Client: The target is a quercetin dioxygenase-like cupin family protein from Actinomycetes.

Its sequence is: MLLPLAQAYHLPLDELVGAPATGDPRIHPRPVARDGVTWVPLSRTPGGPNAFKQILPVPATVPERLEQRTHEGHEWIYVLTGRLRLALGDQDFQLHAGEAAEFDTRTPHGMANVGSQPLELLIIFGLHGERVHMRARTK

The starting minibinder is: MKTEEELYEEFIKEALELLKKGDKLGAEDDDIYYALQLFSLGEYPEIEFYDIYDKSEEVFEEFLEERNQ

Here is the predicted structure of the unmutated complex.
């Protein structure tokens, strides 16, 4: 599905007519392909939560070393489906659907799909040390 | 082949044009901001995701400040 990207490229805001009416909280999500990963913005309020869905396809190969990057901020990840490999500094974790991770993004980090199906993630991040509210169950 | 500075200068110019066009057409700020996210991510893969996202937030704030003057 390439039409939403083509529509955005030429600055035709009328291509967003399907968006909810004023005061309607619903978002009409639109995917954007970027370096083989699909990004789907899930928020549109400046200064609010930075929420995205990511879709990582099944890779042709799984590299032994995962590239790691840093940036200022804080990140929360929830696996919707598939199996995530999360590298944090010298540590390496695998997360399955229903599992979450939270970390300071100044720690070197990288992510990869290590499953046999597309990996779908919900990602929430803050660029200035913001933390996403998350409550652990007490059972 | 563009330098990083040329890429950012081009992005800022085009992003402000997008924002001003949306405003002139009467689109809501939330819809204009969403369009900016799509534009930033789709048109500028050469710039790291977090860097282009952070820059787009700066540009949107600049747009709002200019509109309110």
């Amino acid at each position: 599905m390439l039409l939403p990207l083509a529509q955005a490229y030429h600055l035709p805001l009328d291509e967003l007519v399907g968006a909810p009416a004023t005061g309607d909280p619903r978002i009409h999500p639109r995917p954007v392909a970027r370096d083989g990963v699909t990004w789907v913005p899930l928020s549109r309020t400046p200064g609010g939560p930075n929420a995205f869905k990511q879709i990582l396809p099944v890779p042709a190969t799984v590299p032994e070393r995962l590239e790691q990057r840093t940036h200022e901020g804080h990140e929360w990840i929830y696996v919707l489906t598939g199996r995530l490999r999360l590298a944090l500094g010298d540590q390496d974790f695998q997360l399955h659907a229903g599992e979450a991770a939270e970390f300071d993004t100044r720690t070197p980090h990288g992510m990869a799909n290590v499953g046999s199906q597309p990996l779908e993630l919900l990602i929430i991040f803050g660029l200035h040390g913001e933390r996403v509210h998350m409550r652990a169950r007490t059972k | 082949m563009k330098t990083e500075e040329e890429l950012y200068e081009e992005f800022i110019k085009e992003a402000l044009e997008l924002l001003k066009k949306g405003d002139k057409l009467g689109a809501e700020d939330d819809d204009i901001y969403y369009a900016l996210q799509l534009f930033s991510l789709g048109e500028y893969p050469e710039i790291e995701f977090y860097d282009i996202y952070d820059k787009s937030e700066e540009v949107f704030e600049e747009f709002l400040e200019e509109r309110n003057q």

Consultant: All structures and binding changes here are computed by a model that predicts each variant's interface, and none is measured.

Client: What does L18R, in the binder's first helix, do?

Consultant: It brings a large predicted loss. L18 rests against target L11, whereas the arginine variant cannot be placed with confidence. A charge probably suits this greasy patch poorly. The start remains the reference, the best design so far.

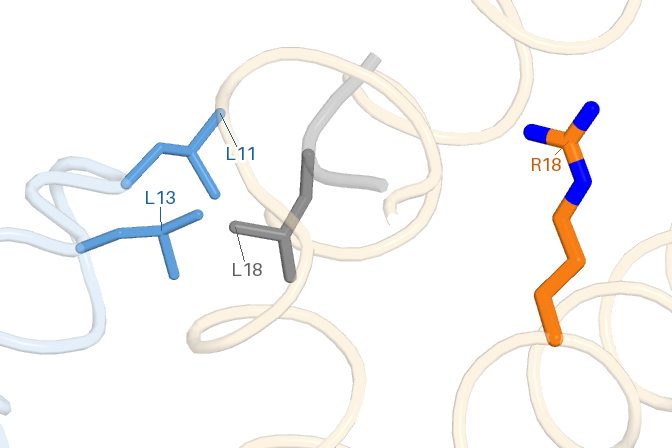
L18R overlaid on the earlier pose near target L11 and L13, with the old side chain gray, the new one orange and target residues blue. Only one of the repeated predictions is pictured each time, with dashes for its possible hydrogen bonds; the text counts only contacts that most of the models share.

Client: And P45W in the loop after helix 2, with I52Q in helix 3?

Consultant: Predicted affinity falls. P45 grazes target R34 and D35, while tryptophan finds no lasting partner. Position 52 brushes target R34 either way. Losing the proline's rigidity or the isoleucine's hydrophobic bulk could be responsible.

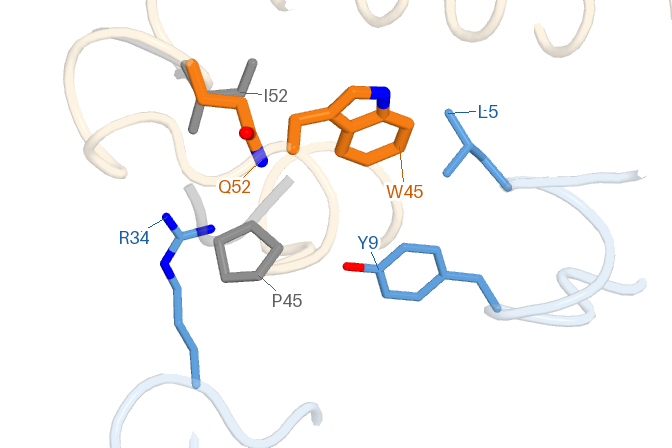
P45W and I52Q, with the old binder overlaid on the new pose, and target L5, Y9 and R34.

Client: What about D54G in helix 3?

Consultant: Predicted affinity is essentially unchanged, and the reference stays. Glycine gives up most of the aspartate's contact with target L127, so that contact seems to contribute little.

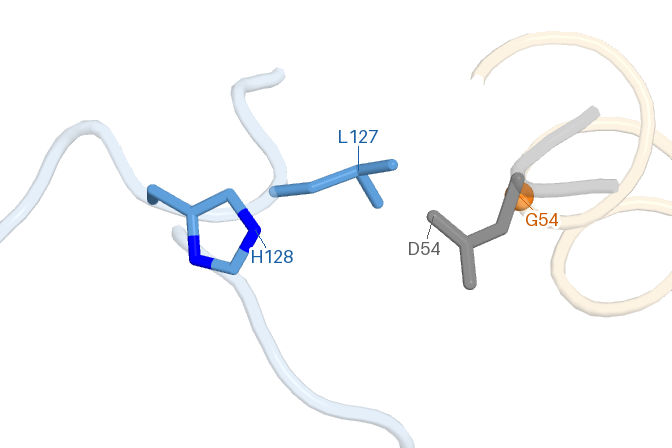
D54G beside target L127 and H128.

Client: How does E14A in helix 1 fare with D30P in helix 2?

Consultant: The pair is predicted to stabilize the complex and becomes the reference. Position 14 has no consistent target contact, and P30 lies against target R44 as the aspartate does. The binder shifts, bringing Y33 to target T45 and L41 to target W39, while Y53 loses a hydrogen bond to target N50. Proline may suit the helix's first turn and alanine favors helices, but neither is tested alone.

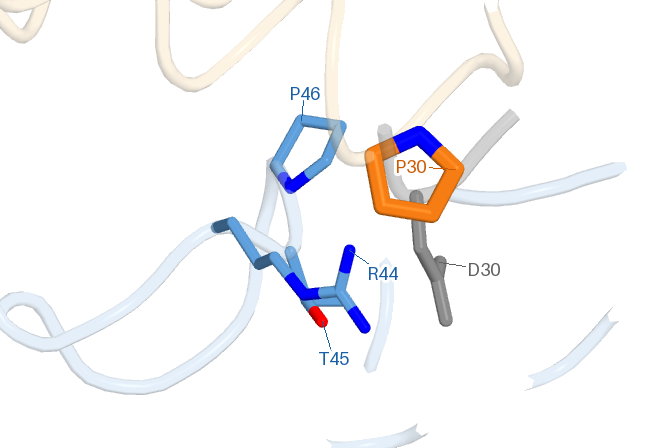
D30P beside target R44, T45 and P46.

Client: What happens with D31Q in helix 2 and P45D in the loop?

Consultant: Predicted affinity falls sharply, and no reliable pose emerges. D31 forms a salt bridge with target R44 that neutral glutamine cannot reproduce. That is a plausible cause, though replacing P45 near target R34 and D35 may also matter.

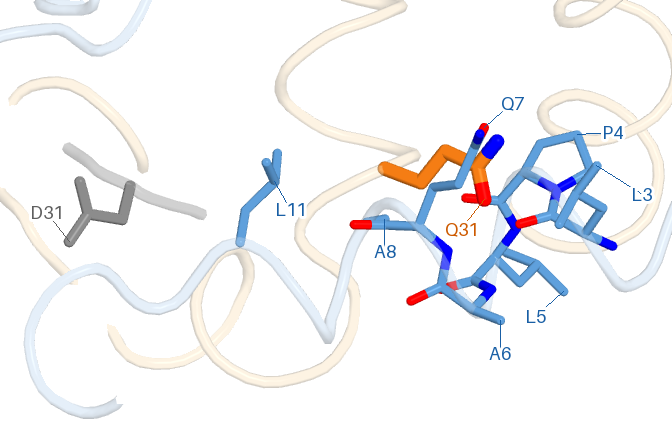
D31Q overlaid on the earlier pose, with target residues including L5, A8 and L11.

Client: And I47Y in the loop, together with D54L?

Consultant: That design shows a predicted loss. Tyrosine keeps the backbone hydrogen bond from position 47 to target R34, while leucine loses the aspartate's faint contact with target L127 and H128. The binder moves and L41 leaves target W39. A new salt bridge from E57 to target R131 apparently does not compensate.

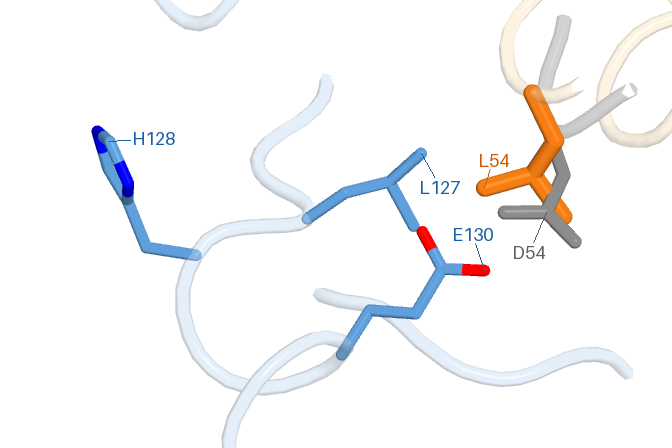
D54L with target L127, H128 and E130.

Client: What about L41E in helix 2 with E57M in helix 3?

Consultant: They are predicted to destabilize the complex greatly, leaving its arrangement uncertain. L41 nestles among target V32, R34 and W39, with a backbone hydrogen bond to that arginine, whereas E57 only skims the target. A charge in the leucine's largely nonpolar niche is the likelier problem.

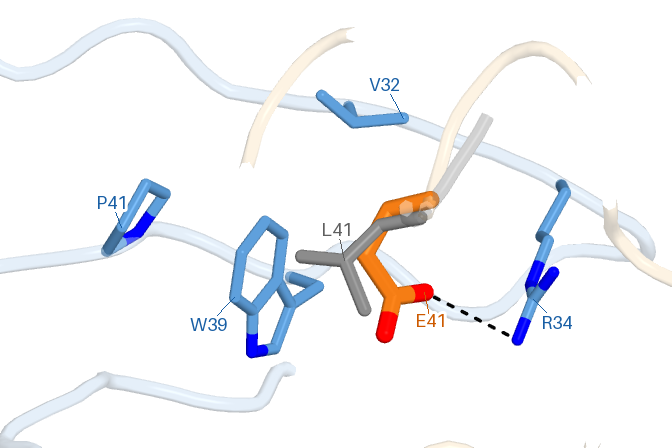
L41E among target V32, R34, W39 and P41.

Client: What does L18K do?

Consultant: The predicted loss is large, again without a trustworthy pose. In this reference L18 only grazes target L5, so direct contact explains little. Since arginine fares similarly, the leucine may also support the binder's own fold.

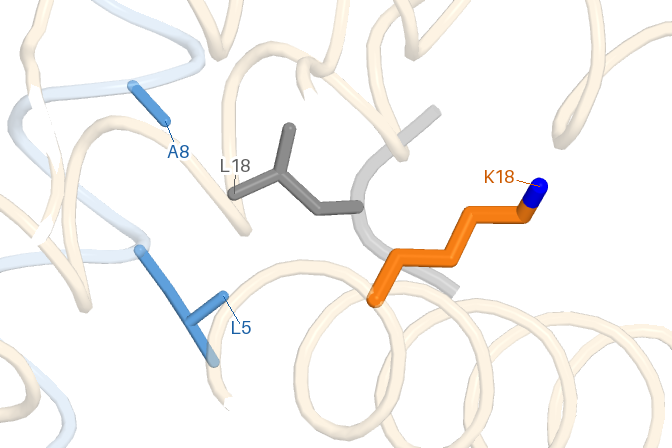
L18K overlaid on the earlier pose near target L5 and A8.

Client: And L38P in helix 2, with D54I?

Consultant: Predicted affinity drops. L38 touches target R30 and P41, but proline keeps only the former, and the pose shifts. I54 meets target L127. Proline in mid-helix probably distorts the backbone, although this pair does not isolate it.

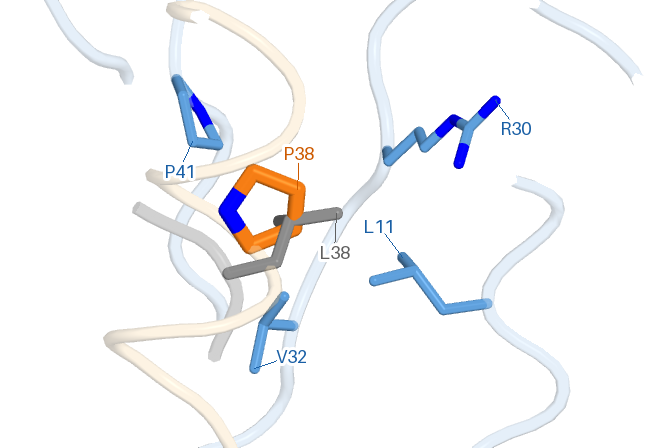
L38P with target L11, R30, V32 and P41.

Client: How about E43N, at the end of helix 2?

Consultant: This gives a predicted gain and joins the reference. The glutamate has no persistent partner in the preceding reference, while asparagine settles against target Y9. A shorter, neutral side chain may sit more comfortably by that ring.

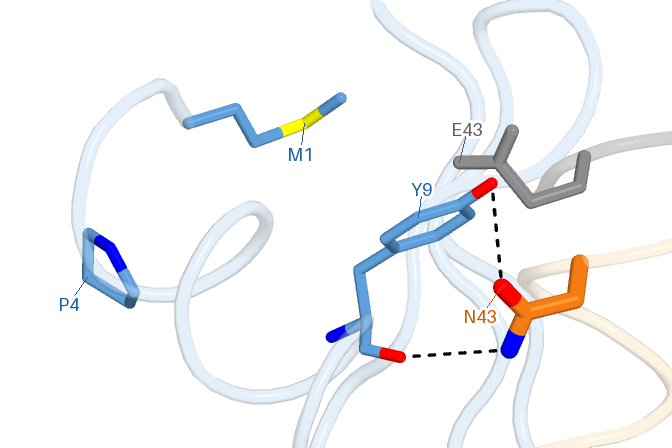
E43N with target M1, P4 and Y9.

Client: What does K21M in helix 1 change?

Consultant: Predicted affinity holds level, so the substitution is not kept. Both side chains lean on target L13, suggesting that the hydrocarbon stem of lysine serves as well as methionine.

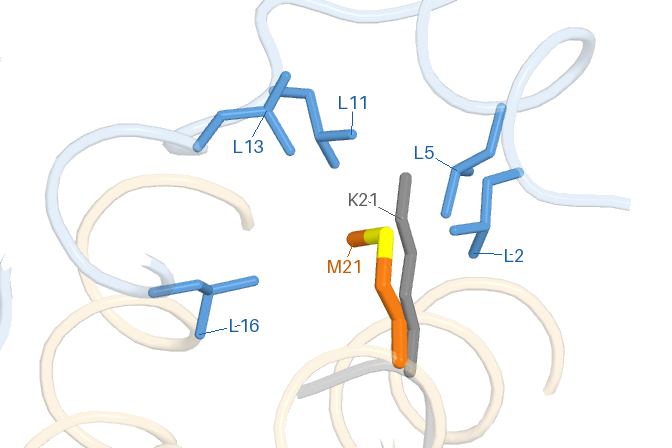
K21M with target residues including L11, L13 and L16.

Client: And G42A in helix 2 with E57H?

Consultant: The result is a predicted loss. Alanine, like glycine, makes only glancing contact with target V32. Histidine trades the glutamate's hydrogen bond to the backbone of target G47 for contact with target P46, and L41 parts from target W39. Either substitution could be responsible.

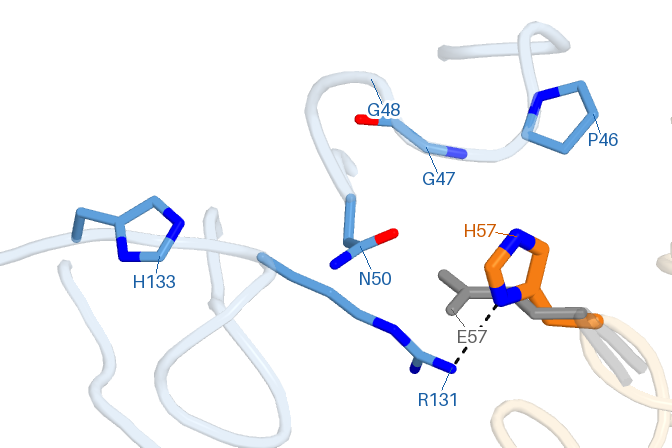
E57H near target P46, G47, G48 and N50.

Client: What about L38M?

Consultant: Predicted affinity falls. Methionine keeps the leucine's contacts with target R30 and V32 and adds target P12 and E15, but loses target P41. The L38P design loses that contact too, so the fit of branched leucine there may matter more than reach.

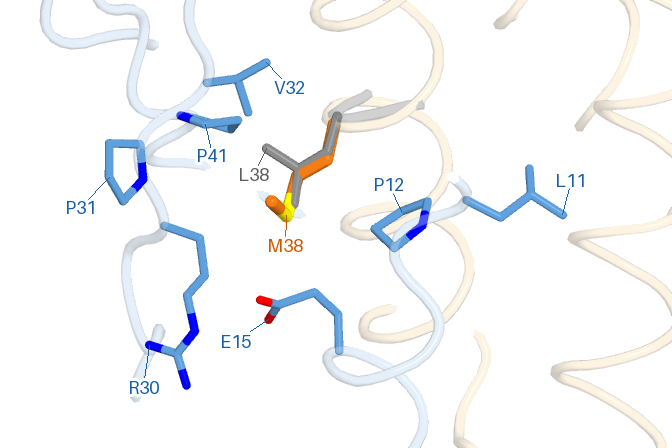
L38M with target P12, E15, R30, V32 and P41.

Client: What if N43E accompanies E57H?

Consultant: Together they are predicted to destabilize the complex. Position 43 still touches target Y9, so that contact alone cannot explain the earlier preference for asparagine. Histidine again gives up the hydrogen bond to target G47. Both the reversion and the missing bond may contribute.

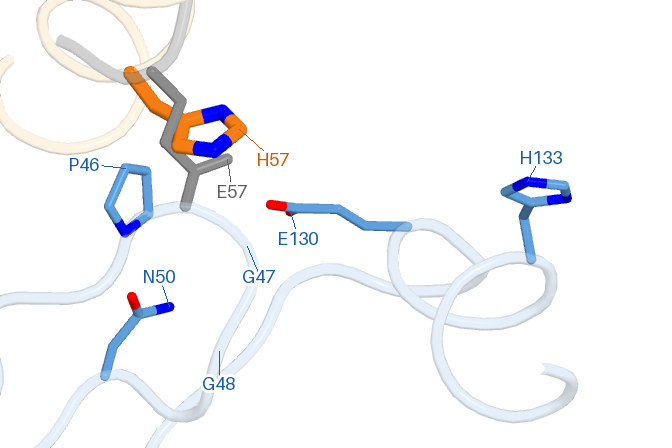
E57H with target P46, G47, E130 and H133.

Client: How do E48P in the loop and D54K fare?

Consultant: Predicted affinity rises, and both enter the reference. Proline gives up a salt bridge with target R69 and merely brushes target R34, while lysine keeps the aspartate's contact with target L127. These contacts do not explain the result. Proline might stiffen the loop, or the very acidic binder might benefit from less negative charge.

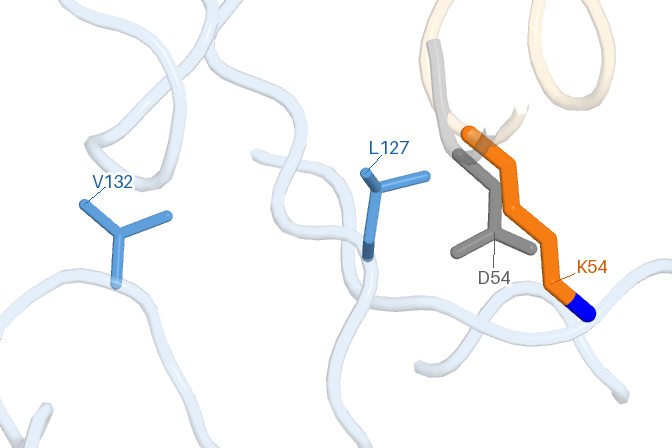
D54K beside target L127 and V132.

Client: And L19V in helix 1 with Y33F in helix 2?

Consultant: There is a predicted loss, with no clear cause in the contacts. Phenylalanine covers target R44, T45 and P46 as tyrosine does, and position 19 stays off the interface. Valine may weaken the helix, or the tyrosine hydroxyl may matter.

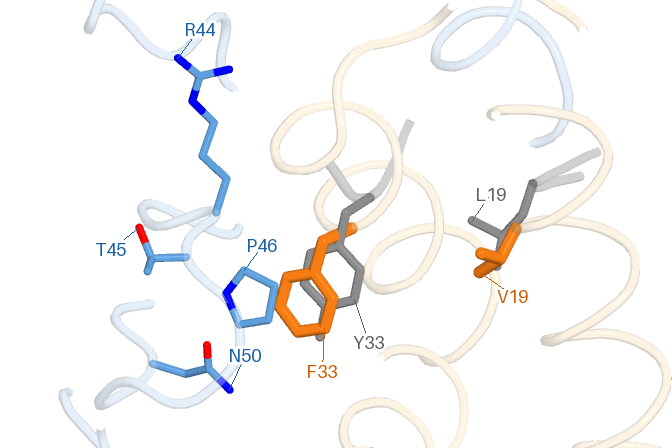
Y33F and L19V with target R44, T45, P46 and N50.

Client: What about E17W in helix 1 with Y34M in helix 2?

Consultant: Predicted affinity declines. Y34 fits among target I27, R30, P41 and R44 and hydrogen-bonds to the backbone of target R30 and P41. Methionine touches target E15, P41 and R44 but makes neither bond, a likely cost. Tryptophan adds only a light touch on target L11, where glutamate has no regular partner.

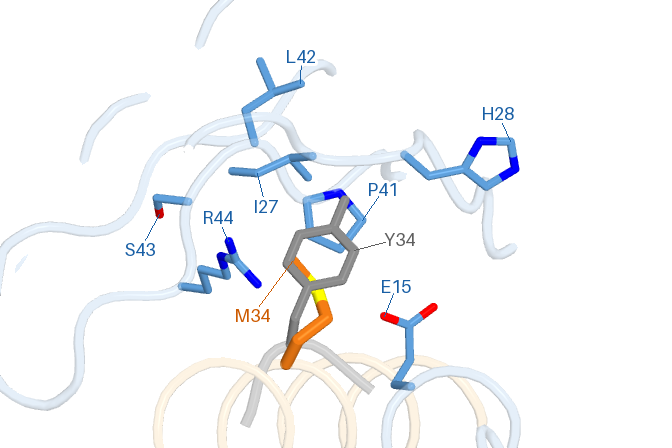
Y34M with target E15, I27, P41 and R44.

Client: And L18I with Q37Y in helix 2?

Consultant: They produce a large predicted loss. Isoleucine loses the leucine's contact with target L11. Tyrosine stays against target P41 but exchanges the glutamine's hydrogen bond to the backbone of target S43 for one to target N50, and the binder shifts. Altered shape at either position could be the cause.

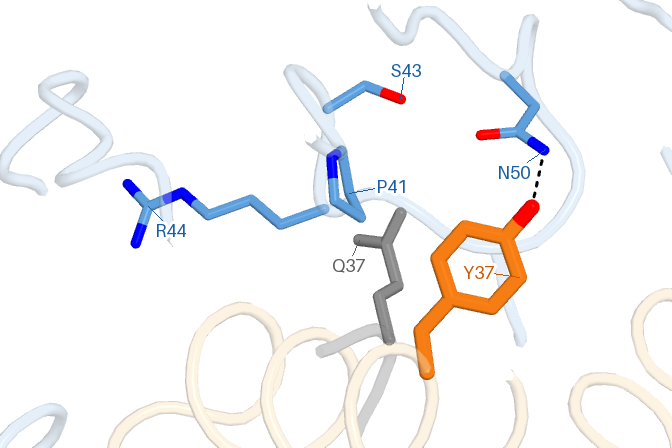
Q37Y with target P41, S43, R44 and N50.

Client: What does E28S, in the loop before helix 2, do?

Consultant: It is predicted to destabilize the complex. Glutamate lies against target T22 and hydrogen-bonds to it, whereas serine only skims target R44. It is probably too short to span the gap.

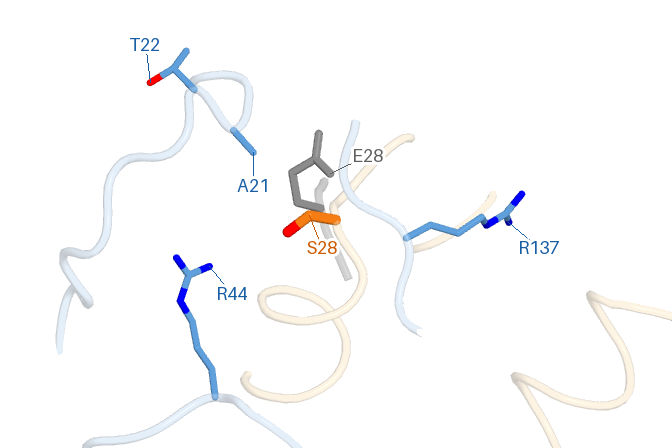
E28S with target A21, T22, R44 and R137.

Client: Which design is best overall?

Consultant: The one carrying E14A, D30P, E43N, E48P and D54K, which has a confidently modelled interface and a large predicted gain over the start.

Its sequence is: MKTEEELYEEFIKAALELLKKGDKLGAEDPDIYYALQLFSLGNYPEIPFYDIYKKSEEVFEEFLEERNQ

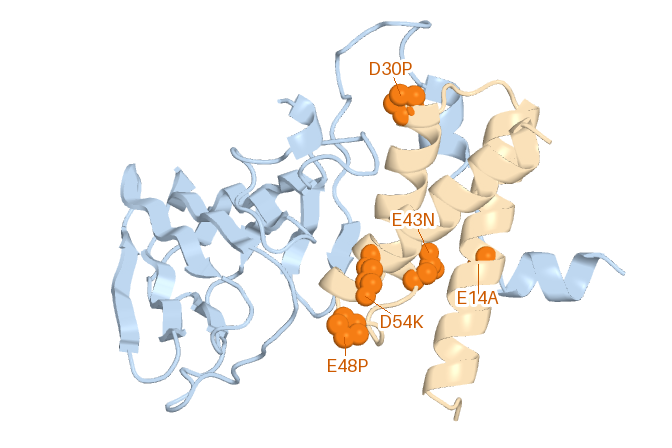
The final complex, with the target pale blue, the binder pale orange and the substituted side chains as orange spheres.

Client: What does this target want from a binder?

Consultant: The predictions favor keeping the central face of helix 2: tyrosine at 34 and glutamine at 37 to bond with the target backbone, leucines at 38 and 41 for the patch around target V32, W39 and P41, and tyrosine at 33 along target R44 to P46. Acidic E28 and D31 reach target T22 and R44, and L18 meets target L11. The aromatic F49, Y50 and Y53 cover the area around target F52, H71 and F125, though no substitution tests them.

Predicted gains come at the edges, with neutral asparagine at 43 and with pairs that put proline at 30 or 48. The predictions disfavor positive charge at 18, methionine at 38 and serine at 28. On the less direct evidence of paired substitutions, they also discourage charge at 41, proline in the middle of helix 2, histidine at 57, and removing the polar bonds made by D31, Y34 and Q37.